The target is a phosphopantetheine attachment site from Fontibacillus.

Target sequence: MSDINKFMSILKIIMETESINFLLDNPEVDLREHGLTSIKFIQLSTLIEEAYGIVFSDLDLLFDSFCSVSKIMTMLSKYEVILN

Starting antibody Fv, with heavy chain (HC) and light chain (LC) each numbered sequentially: VH: QVQLQQSDAELVKPGASVKISCKASGYTFTSYYMHWVKQKPEQGLEWIGYIAPANGRTKYNEKFKGKATLTADKSSSTAYMQLNSLTSEDSAVYFCKMRNYHYWGQGTTLTVSS VL: DIVMTQSQKFMSTSLGNRVSVTCKASQNVLNNVAWFQQKPGQSPKTLIYSGSYRASGVPDRFTGSGSGTDFTLTINNVQSEDLAEYFCQQDFTTQLTFGGGTKLEIK

Predicted starting complex, target first:
Amino acid sequence: MSDINKFMSILKIIMETESINFLLDNPEVDLREHGLTSIKFIQLSTLIEEAYGIVFSDLDLLFDSFCSVSKIMTMLSKYEVILN
Amino acid sequence: QVQLQQSDAELVKPGASVKISCKASGYTFTSYYMHWVKQKPEQGLEWIGYIAPANGRTKYNEKFKGKATLTADKSSSTAYMQLNSLTSEDSAVYFCKMRNYHYWGQGTTLTVSS
Amino acid sequence: DIVMTQSQKFMSTSLGNRVSVTCKASQNVLNNVAWFQQKPGQSPKTLIYSGSYRASGVPDRFTGSGSGTDFTLTINNVQSEDLAEYFCQQDFTTQLTFGGGTKLEIK
């Protein structure tokens, strides 16, 4: 439903890396091993909420649920946001 | 089926305040932003702001800061917009809309008579 | 702020024709554009979102195209019920902005 390029832009801002394509090509990679901190997780979730007009519930807003691209895509699908 | 039911048209005097409601059904109210939009004839659409119903977080167009106050009641799945210090420039149709582009309320016409 | 410009304020056409409504963003918004139809006296109705995806219940004759800064809503086989005003909107930023609208007349 939504353009994956918006998500790529958000992820690039948060991860502060030029290697975004590696993370997208390897969606199971643990983002915590590539610089995702708990502070950056909060920033990431906020940017995603604003970009797609959604509000993550307290039960969904867990660091472990956002620590890989595949987990973020699964989380977004709960809110009817599909990255293609 | 998503529905956004807005309160009835208002006729008010300058200097008064009004509170417009938007009752949501057919989806999880707390999971999505509620936006408010102003439409005047021949002037198009202006974004007023949004509210995140789960936590009350708001963001406003600078033009409407001090004019509009957005609130939400989770228990009744209803969003509200209060407009203060009304003038004839506030006469317009006001819409609530869910998420960034998905669903619109039917509109509430506000007429501020001098 | 991102300015959305619809250069054509009015368009006139005949039943069965194809028309194209254009919208230009003042900066790259990727695919983050929606199109709305507003009939006289009614609220807007979403036709297209994310540049090219058709909303539920919208006829196949409505198509969206473009990305970046230039966007087009195409109406094929125009019907009498298409008498309306058409608006684009960007949602690349949290401050939503709208095009000025294009009124379609059907003769």

All structures and binding outcomes described here are computed, and none has been measured.

## Variant 1: HC R57A + LC Y49F

HC R57A + LC Y49F underperforms the starting design in silico. In that first template, HC R57 in CDR-H2 forms salt bridges with target E49 and E50, while framework residue LC Y49 rests against target M1. The variant cannot be placed reliably on the target. Losing the positive charge is a plausible cause, although the two substitutions cannot be separated.

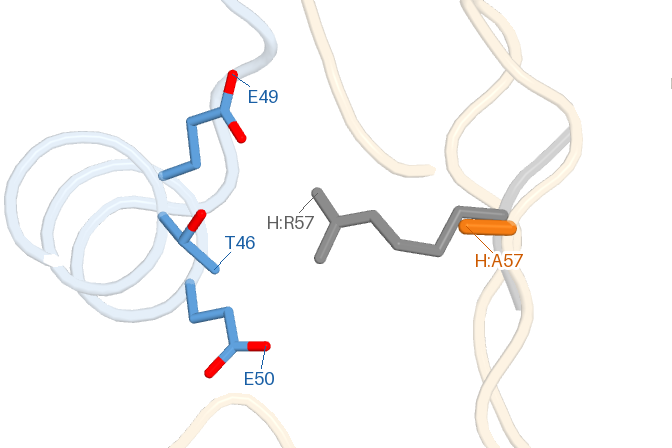
HC R57A overlaid on the template's pose near target T46, E49 and E50, with the old side chain gray, the new one orange and target residues blue. Throughout, dashed lines are the polar contacts of just the one model drawn; the text counts only contacts that most of the models share.

## Variant 2: LC T93S

With LC T93S, the modelled interface is essentially unchanged. Neither threonine nor serine at this CDR-L3 position makes a lasting contact with the target, so the template stands.

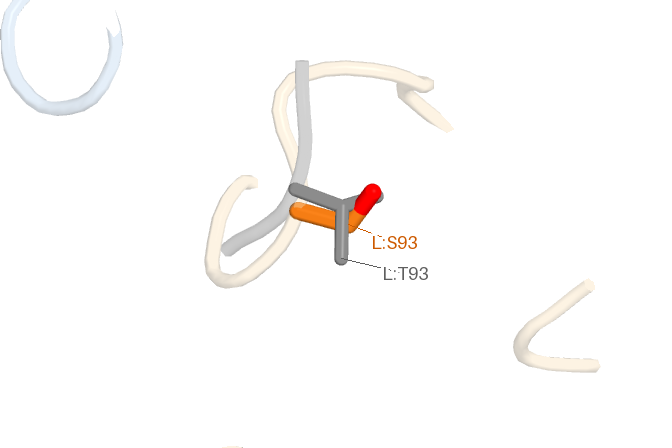
LC T93S, with no target residue near enough to be drawn.

## Variant 3: HC K59Q

The modelled interface deteriorates sharply with HC K59Q. The CDR-H2 lysine forms a salt bridge with target E50, and with glutamine no dependable binding mode emerges. A neutral amide can donate hydrogen bonds but cannot offset the glutamate's charge, which probably matters here.

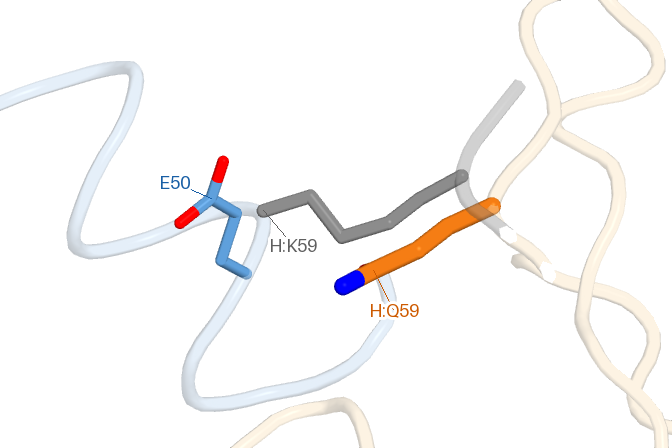
HC K59Q beside target E50.

## Variant 4: LC Y49W + Y53F

LC Y49W + Y53F performs on a par with the template in silico and is not kept. The larger tryptophan extends its contact from target M1 to S2, whereas the phenylalanine in CDR-L2 leaves M1 and only grazes target N84. Gain and loss may cancel, or this edge may contribute little.

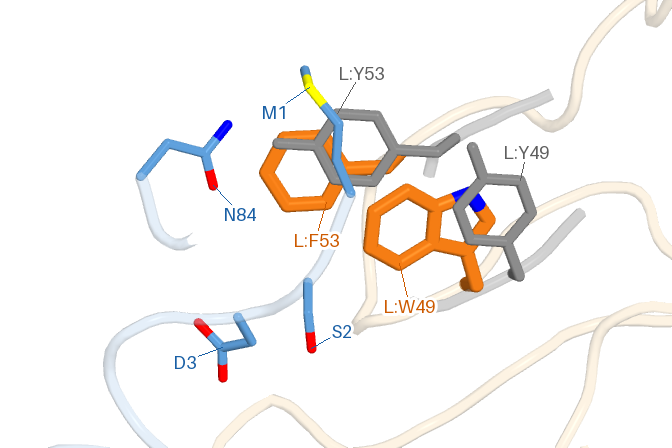
LC Y49W + Y53F with target M1, S2, D3 and N84.

## Variant 5: HC R99H + LC F92L

HC R99H + LC F92L outperforms the template in silico and replaces it. In CDR-H3, the long arginine only brushes the target around Y52–I54 and Y79–V81, whereas the compact histidine settles against target G53. In CDR-L3, leucine makes a backbone hydrogen bond to target K6, where phenylalanine had no stable contact.

Nearby, HC A54 meets target V55, HC Y101 bonds to target E80, and HC N100 shifts its hydrogen bond from the backbone of target A51 to that of Y52. LC D91 loses its salt bridge to target K6. The smaller residues may let both loops seat better, but neither can be credited alone.

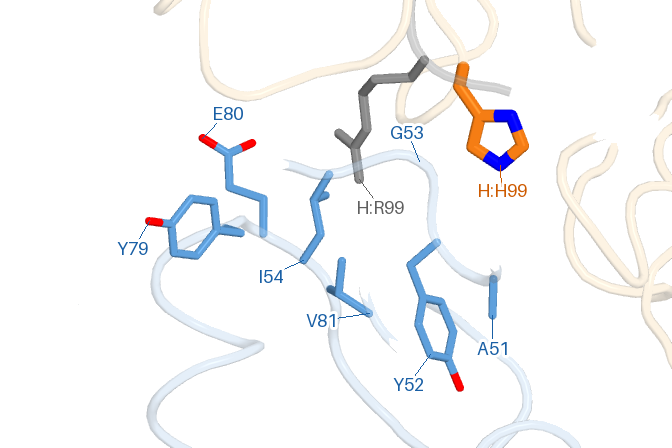
HC R99H among target Y52, G53, I54, Y79 and E80.

## Variant 6: HC Y101D

On introducing HC Y101D, the modelled interface deteriorates. This CDR-H3 tyrosine lies against target E80 and hydrogen-bonds to it, while aspartate holds no contact. The shorter side chain probably lacks the reach, and its charge would repel the glutamate.

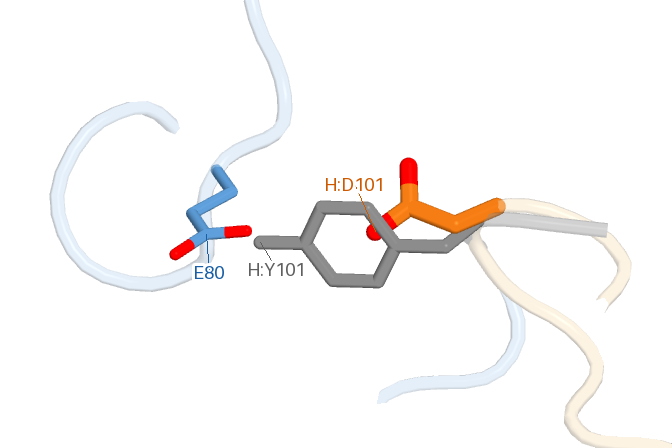
HC Y101D beside target E80.

## Variant 7: HC A52S

HC A52S underperforms by a wide margin in silico. The CDR-H2 alanine makes only glancing contact with target V55, yet serine leaves the pose uncertain. A hydroxyl may be unwelcome beside valine, but so faint a contact does not explain so large an effect.

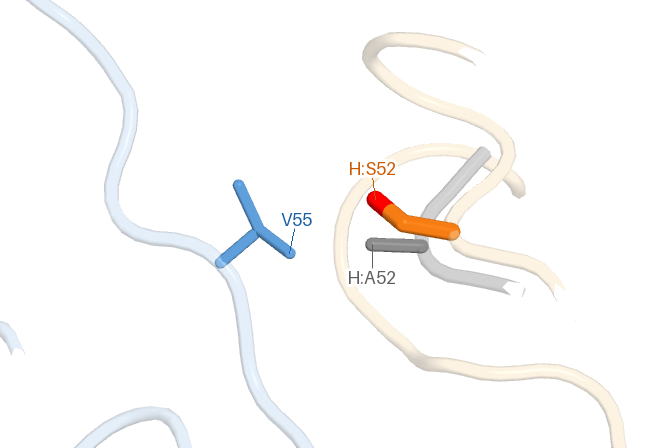
HC A52S beside target V55.

## Variant 8: HC S31I

The variant carrying HC S31I underperforms in silico. Like serine, isoleucine at this CDR-H1 position pairs its backbone with that of target V55 and touches target Y79. The added bulk brings no new partner, and HC N100 loses its bond to the target Y52 backbone, perhaps through a small displacement.

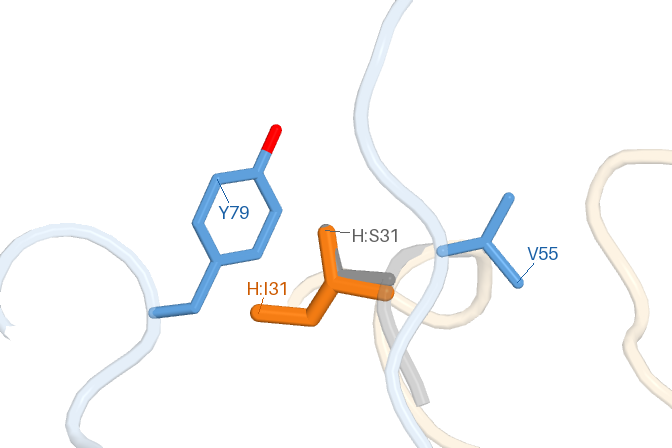
HC S31I with target V55 and Y79.

## Variant 9: HC Y33F

The modelled interface improves with HC Y33F, which joins the template. Either ring at this CDR-H1 position lies across target E50, G53, I54 and V55, with a backbone hydrogen bond to G53. The hydroxyl thus seems dispensable, and its removal may ease burial of the ring. HC Y50 also gains a hydrogen bond to target E50.

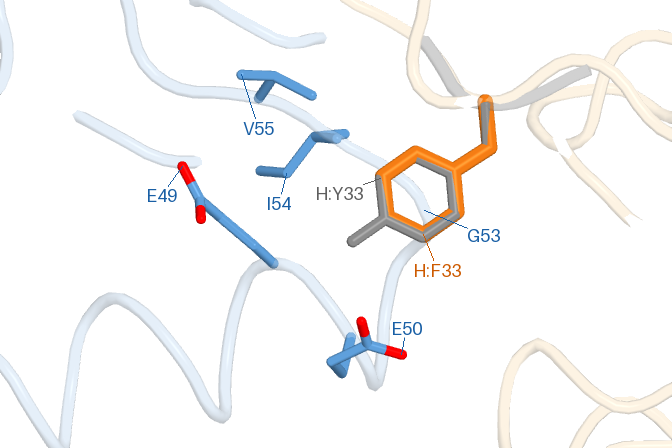
HC Y33F against target E49, E50, G53, I54 and V55.

## Variant 10: HC H99Q

In silico, HC H99Q underperforms the template. Glutamine retains the histidine's contacts with target Y52 and G53, and LC T94 gains one with target E50, so the contacts do not account for the decline. A flat ring may fit here better than a flexible chain.

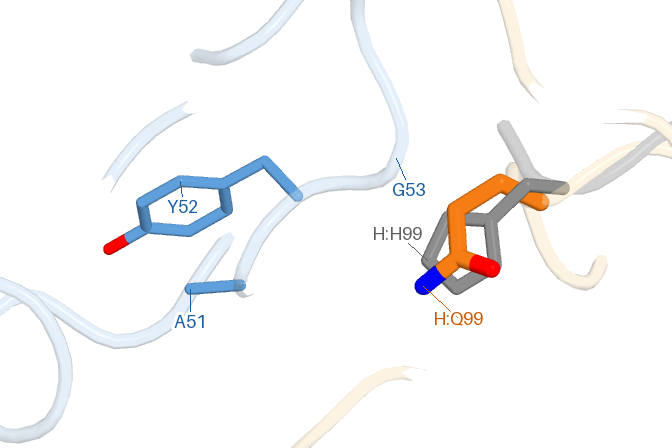
HC H99Q near target A51, Y52 and G53.

## Variant 11: HC S31V

With HC S31V, the modelled interface deteriorates. The backbone bond to target V55 and the contact with target Y79 persist, but neighbouring HC Y32 stops resting on Y79, and the hydrogen bonding between LC N31 and target D3 rearranges. Together with isoleucine, valine suggests that branched hydrophobic residues fit this position less well than serine.

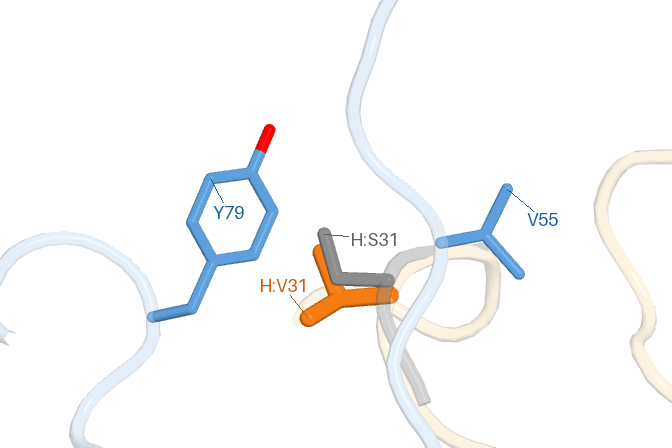
HC S31V with target V55 and Y79.

## Variant 12: HC Y32Q

HC Y32Q underperforms markedly in silico. The CDR-H1 tyrosine lies against target I54 and Y79 and hydrogen-bonds to the Y79 backbone. Glutamine merely skims this surface, and HC F33 loses contact with target E50. The broad ring probably both covers the hydrophobic patch and steadies its neighbour.

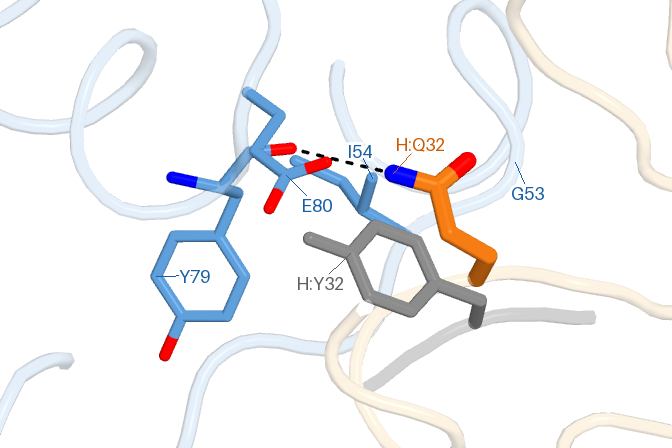
HC Y32Q with target G53, I54, Y79 and E80.

## Variant 13: LC L92A

Under LC L92A, the modelled interface deteriorates severely. The backbone hydrogen bond to target K6 disappears, and new contacts from HC Y50 and LC T94 to target E50 do not compensate. Since phenylalanine also lacked this bond, leucine's intermediate size may be what positions the backbone.

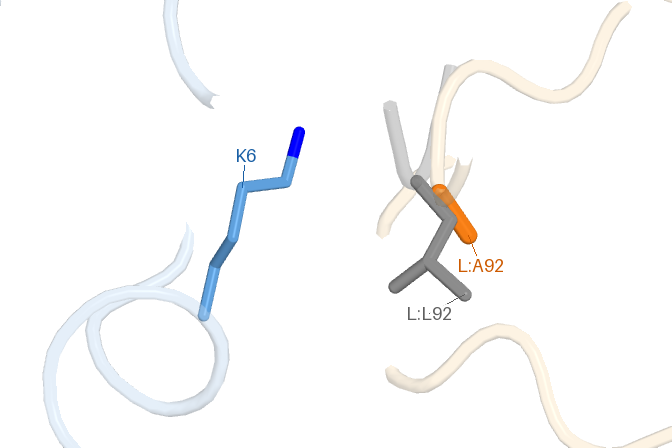
LC L92A beside target K6.

## Variant 14: HC R57E

HC R57E greatly underperforms the template in silico. Arginine's salt bridge with target E50 is lost, glutamate finds no partner, and HC F33 also loses contact with E50. Repulsion from the acidic target pair E49 and E50 is the likely reason.

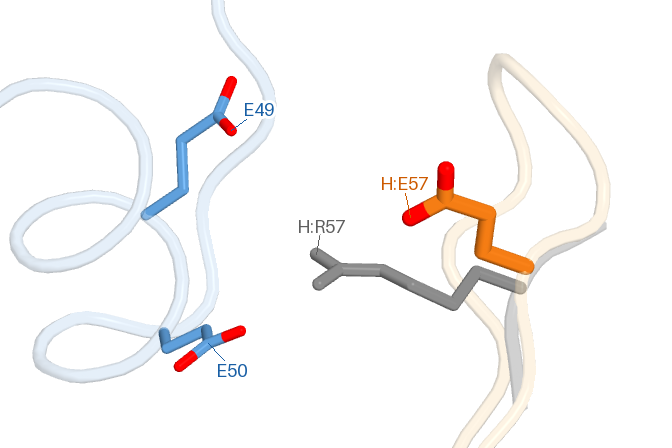
HC R57E near target E49 and E50.

## Variant 15: HC T30Q + LC N32K

The modelled interface deteriorates substantially with HC T30Q + LC N32K. HC position 30 remains at the fringe of target V55. In CDR-L1, LC N32 hydrogen-bonds to target D3 and K6, whereas lysine scarcely reaches target S2 and D3. LC N31 also loses contacts with D3, and HC Y32 with target Y79. Repulsion between the new lysine and target K6 is plausible, though neither substitution is tested alone.

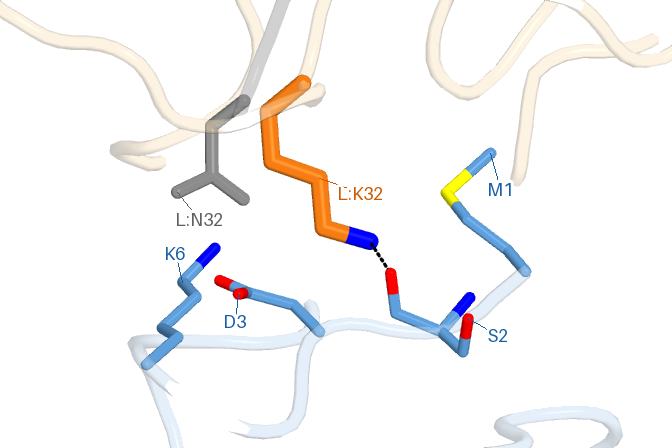
LC N32K with target M1, S2, D3 and K6.

## Variant 16: LC T94S

LC T94S outperforms the template by a wide margin in silico and is carried forward. The CDR-L3 threonine hydrogen-bonds to target E50. Serine sits against that residue, pairs backbone to backbone with it, and also bonds to the main chain of target E50 and G53. HC F33 gains contact with target E49 and HC Y50 packs against E50, although HC R57 loses its salt bridge to E50. Removing the methyl group probably lets the loop approach the end of the target helix more closely.

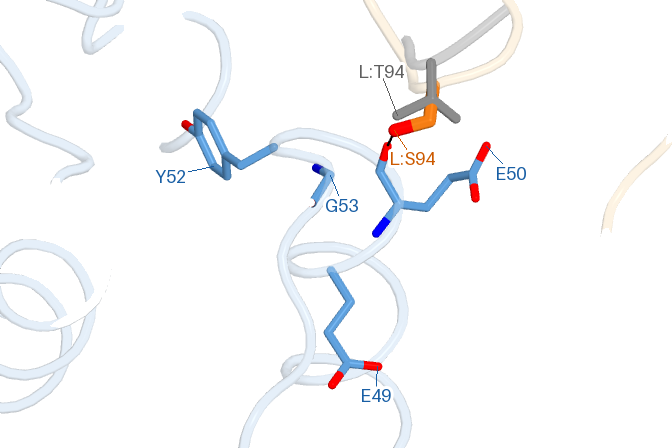
LC T94S with target E49, E50, Y52 and G53.

## Variant 17: HC N100R + LC L92N

HC N100R + LC L92N underperforms in silico. Where HC N100 only brushes target Y79 and E80, arginine forms a salt bridge with target D3 and bonds to the E80 backbone. However, LC N92 loses leucine's backbone bond to target K6, LC L30 and N32 also lose contacts with K6, and LC N31 no longer packs against D3. These losses may outweigh the gains, but the effect of each substitution remains unresolved.

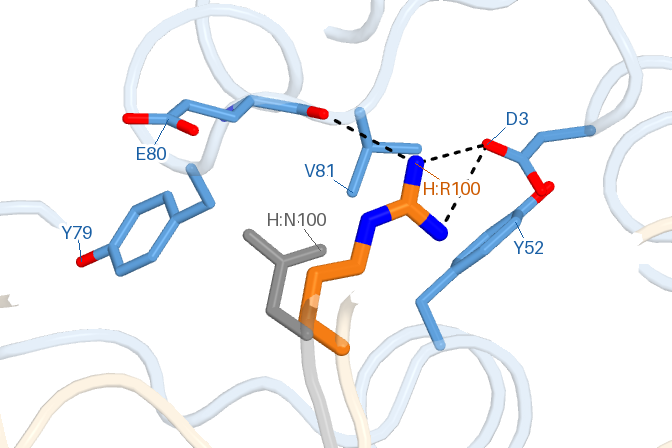
HC N100R with target D3, Y52, Y79, E80 and V81.

## What the target asks of a binder

The best design is variant 16, which carries HC Y33F + R99H and LC F92L + T94S. It far outperforms the starting design in silico, and its interface is predicted with confidence.

Final sequence: VH: QVQLQQSDAELVKPGASVKISCKASGYTFTSYFMHWVKQKPEQGLEWIGYIAPANGRTKYNEKFKGKATLTADKSSSTAYMQLNSLTSEDSAVYFCKMHNYHYWGQGTTLTVSS VL: DIVMTQSQKFMSTSLGNRVSVTCKASQNVLNNVAWFQQKPGQSPKTLIYSGSYRASGVPDRFTGSGSGTDFTLTINNVQSEDLAEYFCQQDLTSQLTFGGGTKLEIK

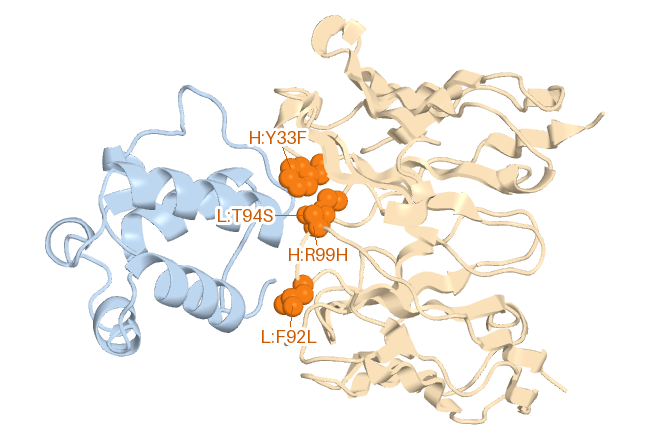
The final complex, with the target pale blue, the binder pale orange and side chains that differ from the start as orange spheres.

The predictions favor backbone hydrogen bonds to the target's E50–V55 segment, made by HC S31, HC F33 and LC S94, with small serines at HC 31 and LC 94. Rings suit the surrounding surface: HC F33 over target G53 and V55, HC Y32 against target I54 and Y79, HC H99 against target Y52 and G53, and HC Y101 at target E80.

Near target E49 and E50, they favor positive charge. HC R57 pairs with E49 in the final model, and HC K59 matters in the starting design, although its salt bridge is absent from the final one. Around target K6, the preferred arrangement has neutral, polar LC N32 and a leucine at LC 92.

The predictions disfavor acidic residues facing target E49, E50 or E80, branched hydrophobic residues at HC 31, serine at HC 52, glutamine in place of the rings at HC 32 and 99, and substitutions that loosen the light chain's hold on target D3 and K6.